# Reading a nanobody interface with an Arf-GAP GLD domain

The target is the GLD domain of Arf-GAP with GTPase, ANK repeat and PH domain-containing protein 1, from Xenopus laevis. The site lies along its beta strands and an adjoining helix.

Target sequence: RSVPELKVGIVGNLASGKSALVHRYLTGTYVQEESPEGGRFKKEIVVDGQSYLLLIRDEGGPPEAQFAMWVDAVIFVFSLEDEISFQTVYHYYSRLANYRNTSEIPMVLVGTQDAISGSNPRVIDDSRARKLSNDLKRCTYYETCATYGLNVERVFQDVAQKIVATRKKQQLSIG

Starting nanobody (VHH): EVQLVESGGGLVQAGGSLRLFCAASGFTFSSYWMAWLRQAPGKRREWVADISPSGSTDYADSVKDRFTISRDNAKNTVSLQMNSLKPEDTAIYFCARLRRLGPGVTYVGSGGAEYWGQGTQVTVSS

All structures and binding effects described here are computed, not measured. Numbering runs sequentially along each chain rather than following an antibody scheme.

At the start, binder CDR3 residues G104, T106 and V108 form backbone hydrogen bonds with target E44, K42 and R40, like one strand lying beside another. Binder W33, D50 and D58 gather around the side chain of target K42. Each design is compared with the baseline, the best design so far.

## Design 1: Y107Q

What happens when glutamine replaces this CDR3 tyrosine?

Result: Y107Q brings a large predicted gain and joins the baseline. Both residues rest against target F41, while binder W33 loses contact with target E44 and binder V108 with target F41. These contacts do not explain the gain, though a slimmer, flexible side chain may fit more easily.

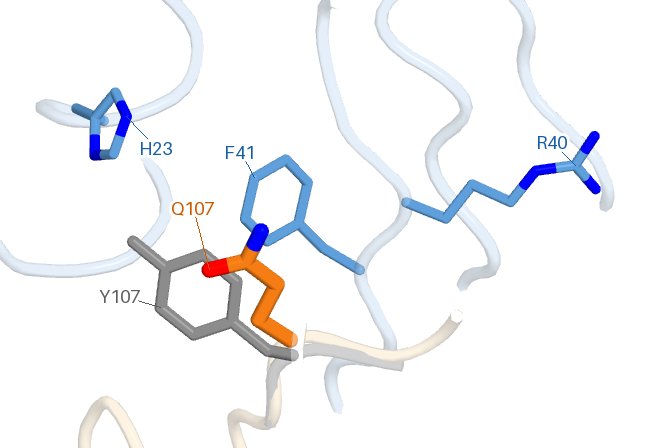
Y107Q beside target H23, R40 and F41, with the old side chain gray, the new one orange and target residues blue. Only one of the repeated predictions is pictured each time, with dashes for its possible hydrogen bonds; only those that persist from model to model count as bonds in the text.

## Design 2: T106W

How does tryptophan fare in the middle of the paired stretch?

Result: T106W ranks about the same, so threonine stays. The backbone bond to target K42 persists, and the ring adds contact with target E44. This position seems to work mainly through its backbone.

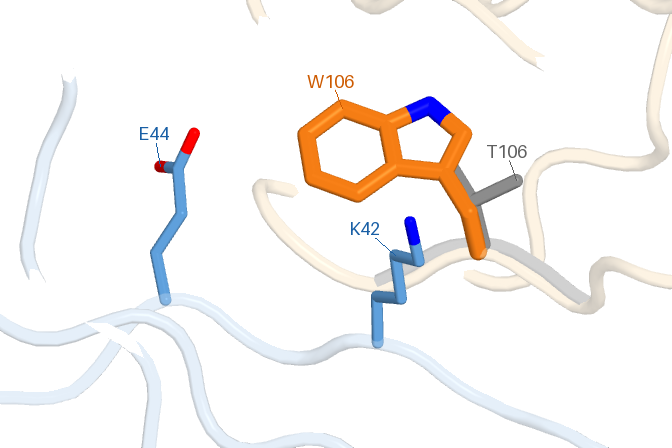
T106W with target K42 and E44.

## Design 3: V108L

Does one more carbon matter at binder position 108?

Result: Computed binding goes down sharply with V108L, and valine stays. Leucine keeps valine's contacts with target R40 and K42 and also reaches F41. However, binder D50 and D58 lose their salt bridges to target K42, with D50 turning to target R40. The extra bulk may disturb this charged cluster.

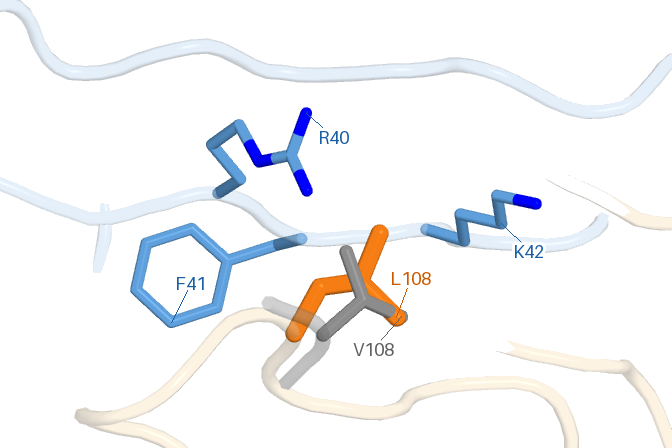
V108L with target R40, F41 and K42.

## Design 4: G55S

What follows from giving this CDR2 glycine a small polar side chain?

Result: G55S leaves predicted affinity essentially unchanged and is not kept. Neither residue makes lasting contact with the target, which probably explains the indifference.

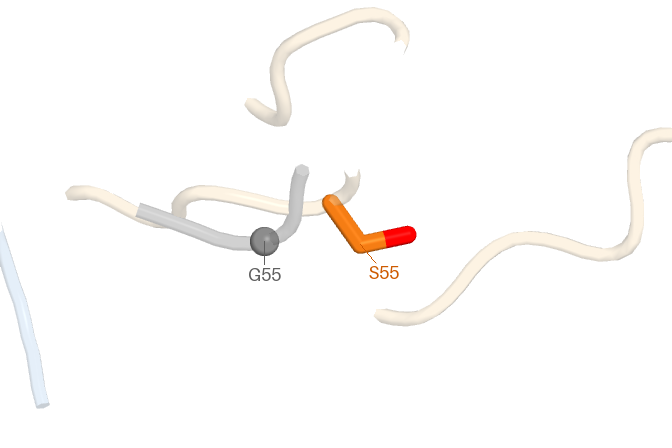
G55S, with no target residue near enough to draw.

## Design 5: W33D and V105L

What if CDR1 takes an acid while a CDR3 valine grows?

Result: Together, W33D and V105L rank far worse, and the baseline stands. Binder position 33 trades packing against target K42 and L53 for a salt bridge to K42, while binder D58 loses its own bridge. Leucine at 105 touches target L26 and K43, as valine does. This design alone cannot divide the loss between the mutations.

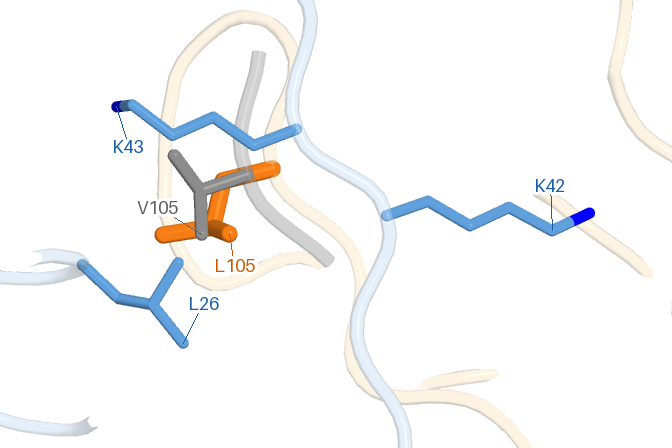
V105L with target L26, K42 and K43.

## Design 6: G104H

How does histidine compare with glycine at one end of the paired stretch?

Result: G104H is expected to enhance affinity and is carried forward. Histidine retains the backbone bond to target E44 and adds a side-chain hydrogen bond to it. Offering a donor to that acidic residue plausibly accounts for the gain.

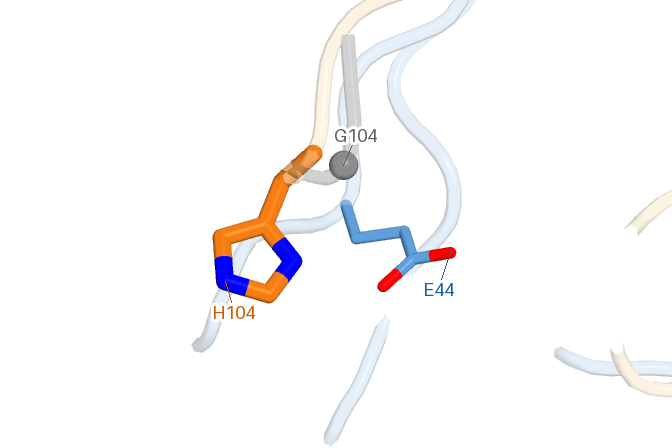
G104H with target E44.

## Design 7: S56A

What does removing a hydroxyl from CDR2 do?

Result: Computed binding holds steady with S56A, so serine remains. Serine only grazes target R1 and V3, and alanine grazes R1 and S2, suggesting that little depends on this fringe.

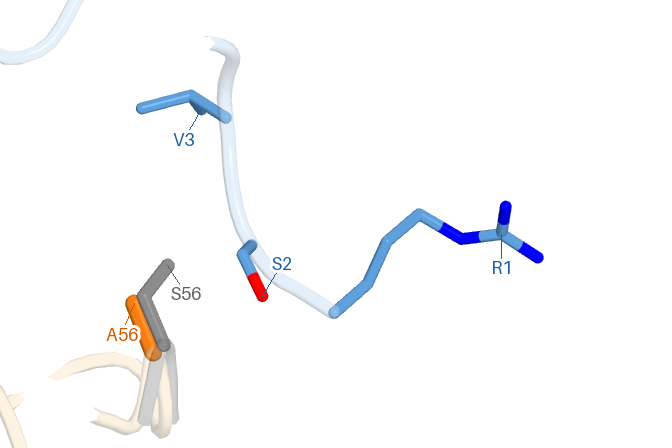
S56A with target R1, S2 and V3.

## Design 8: S54G and H104G

What happens with glycine at both binder positions?

Result: S54G with H104G ranks level with the baseline, which stays. Position 54 has no stable target contact either way, and position 104 gives up its side-chain bond to target E44. Binder W33 also shifts from target K42 and L53 to E44. Given design 6, S54G may offset the loss of histidine, but it is not tested alone.

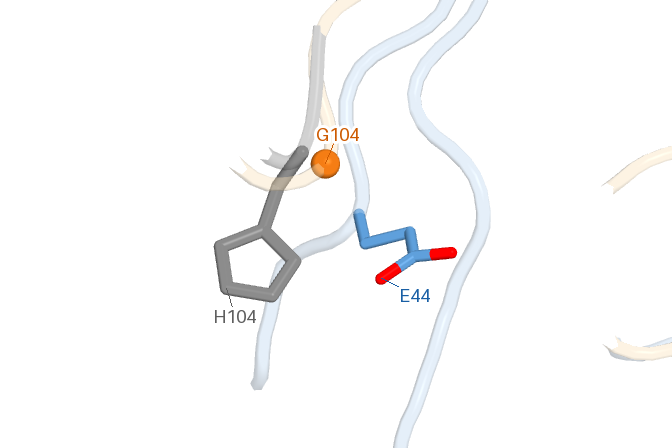
H104G with target E44.

## Design 9: V108T

How does a polar residue of valine's shape behave here?

Result: Predicted affinity decreases with V108T, which is set aside. Threonine preserves the backbone bond to target R40 and the packing against R40 and K42, even adding a hydrogen bond to the R40 backbone. The long carbon stems of these target residues may prefer a fully nonpolar neighbor, since burying a hydroxyl means stripping away its water.

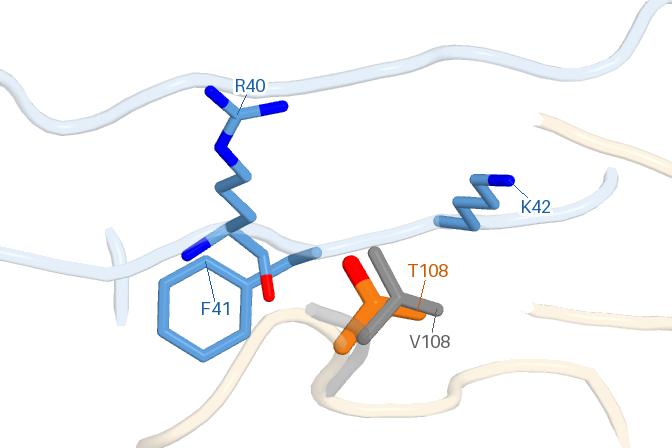
V108T with target R40, F41 and K42.

## Design 10: W33D

What does the CDR1 aspartate do by itself?

Result: W33D gives a predicted loss and is not kept. A salt bridge to target K42 again replaces packing against K42 and L53. Binder D50 and D58 both lose their bridges to that lysine, so the new acid may compete with them. The loss is milder than in design 5, suggesting that V105L adds a cost there.

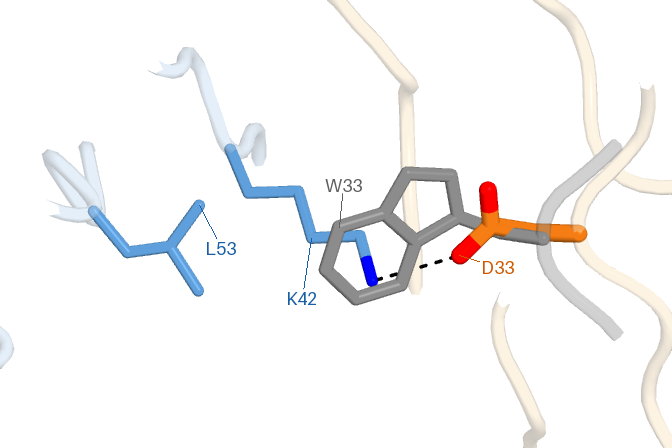
W33D with target K42 and L53.

## Design 11: D50E

Does the length of this CDR2 acid matter?

Result: D50E makes no appreciable difference to predicted affinity, and aspartate stays. Glutamate forms the same salt bridge with target K42, so charge appears to matter more than exact reach.

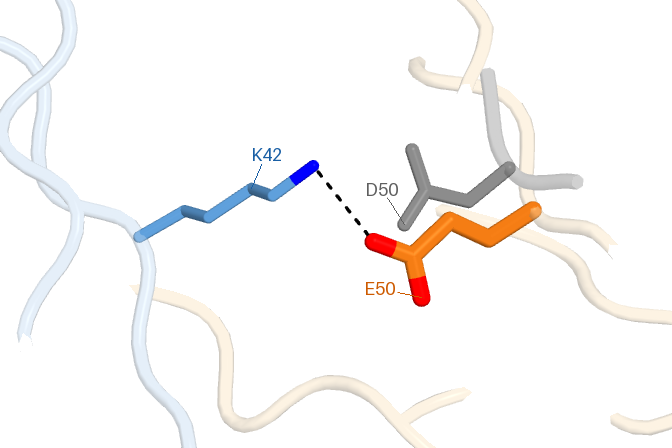
D50E with target K42.

## Design 12: Q107Y

What happens when tyrosine returns in the current baseline?

Result: Q107Y is expected to reduce affinity greatly, so glutamine remains. Tyrosine still lies against target F41 and adds a hydrogen bond to target H23, while binder S52 and S54 gain bonds to target E44. The outcome agrees with design 1, and again the contacts do not account for it.

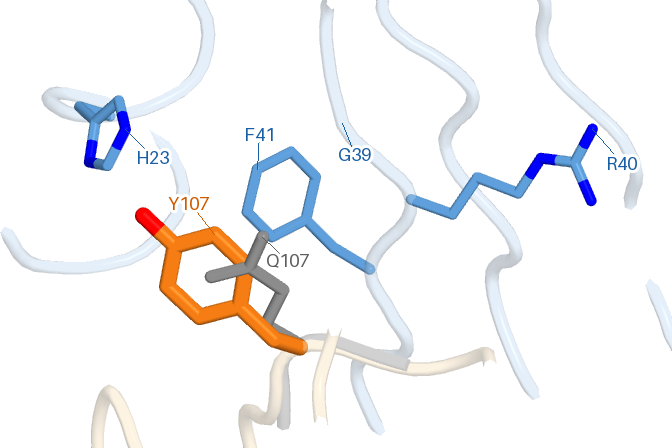
Q107Y with target H23, G39, R40 and F41.

## Design 13: W33Y and S54G

How does a smaller CDR1 ring combine with a CDR2 glycine?

Result: Predicted affinity increases with W33Y and S54G, and both enter the baseline. Tyrosine keeps tryptophan's contact with target K42 but not with L53, and position 54 still makes no lasting contact. The ring may sit better beside the lysine, or glycine may relax the loop, but neither mutation can be credited alone.

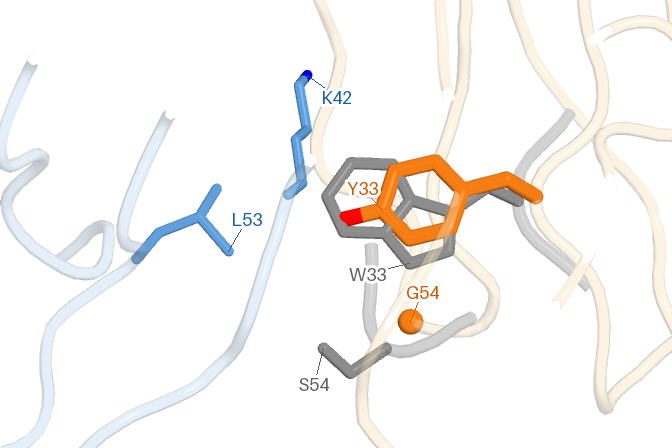
W33Y and S54G with target K42 and L53.

## Design 14: H104Y

What changes when tyrosine faces target E44?

Result: H104Y ranks about equal, leaving histidine in place. The backbone bond and packing with target E44 survive, while the side-chain hydrogen bond disappears. This tempers the reading of design 6, as a ring resting against E44 may serve just as well without that bond.

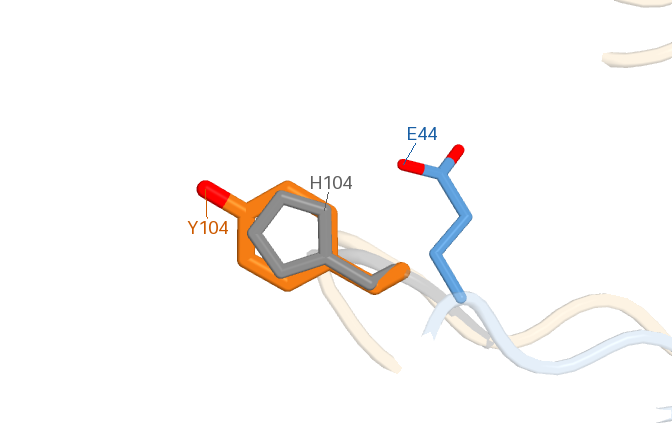
H104Y with target E44.

## Design 15: V108D

How does an acid fare between target R40 and K42?

Result: V108D causes a large predicted loss and is dropped. The nanobody adopts a different pose, in which aspartate has no stable target contact. Valine's backbone bond and packing are both gone. Despite the positive charges nearby, this spot seems to call for a nonpolar side chain.

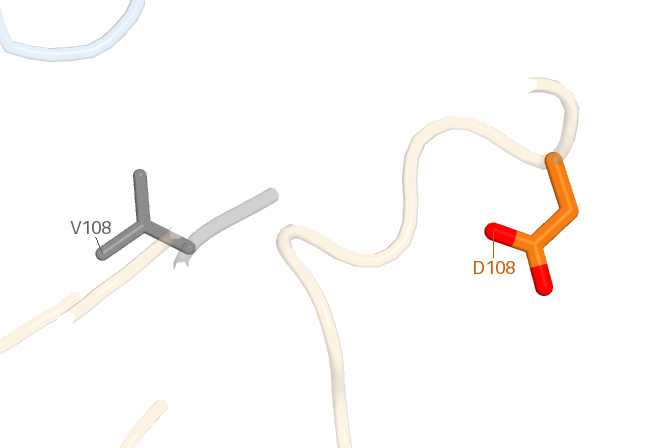
V108D, with the old binder laid onto the new pose and no target residue near enough to draw.

## Design 16: V105D

What does an acid do next to target L26 and K43?

Result: Computed binding goes down steeply with V105D, so valine stays. Valine nestles against both target residues, whereas the mutant cannot be placed reliably and its contacts cannot be read. Burying a charge against leucine is a likely cost.

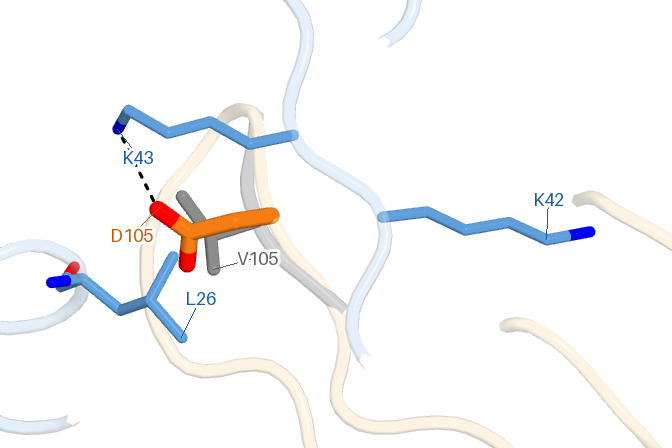
V105D with target L26, K42 and K43.

## The final design

Design 13 is the best overall, carrying W33Y, S54G, G104H and Y107Q. It ranks far better than the start, and its interface is predicted with confidence.

Final sequence: EVQLVESGGGLVQAGGSLRLFCAASGFTFSSYYMAWLRQAPGKRREWVADISPGGSTDYADSVKDRFTISRDNAKNTVSLQMNSLKPEDTAIYFCARLRRLGPHVTQVGSGGAEYWGQGTQVTVSS

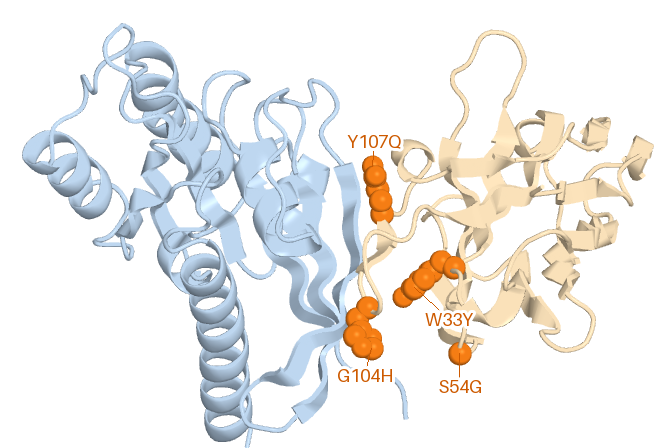
The final complex, with the target pale blue, the binder pale orange and side chains that differ from the start as orange spheres.

## What this target wants from a binder

The predictions favor a CDR3 whose backbone at 104, 106 and 108 pairs with target E44, K42 and R40. Along it, they favor histidine or tyrosine at 104, compact nonpolar valines at 105 and 108, and glutamine at 107, which joins binder L101 against target F41. Around target K42, they favor an aromatic ring at binder position 33 and acids at 50 and 58. Binder positions 55, 56 and 106 tolerate the substitutions tried.

They disfavor aspartate at binder positions 33, 105 and 108, tyrosine at 107, and added bulk or polarity at 108. A new hydrogen bond or salt bridge does not ensure a predicted gain, so judge each by what it might displace.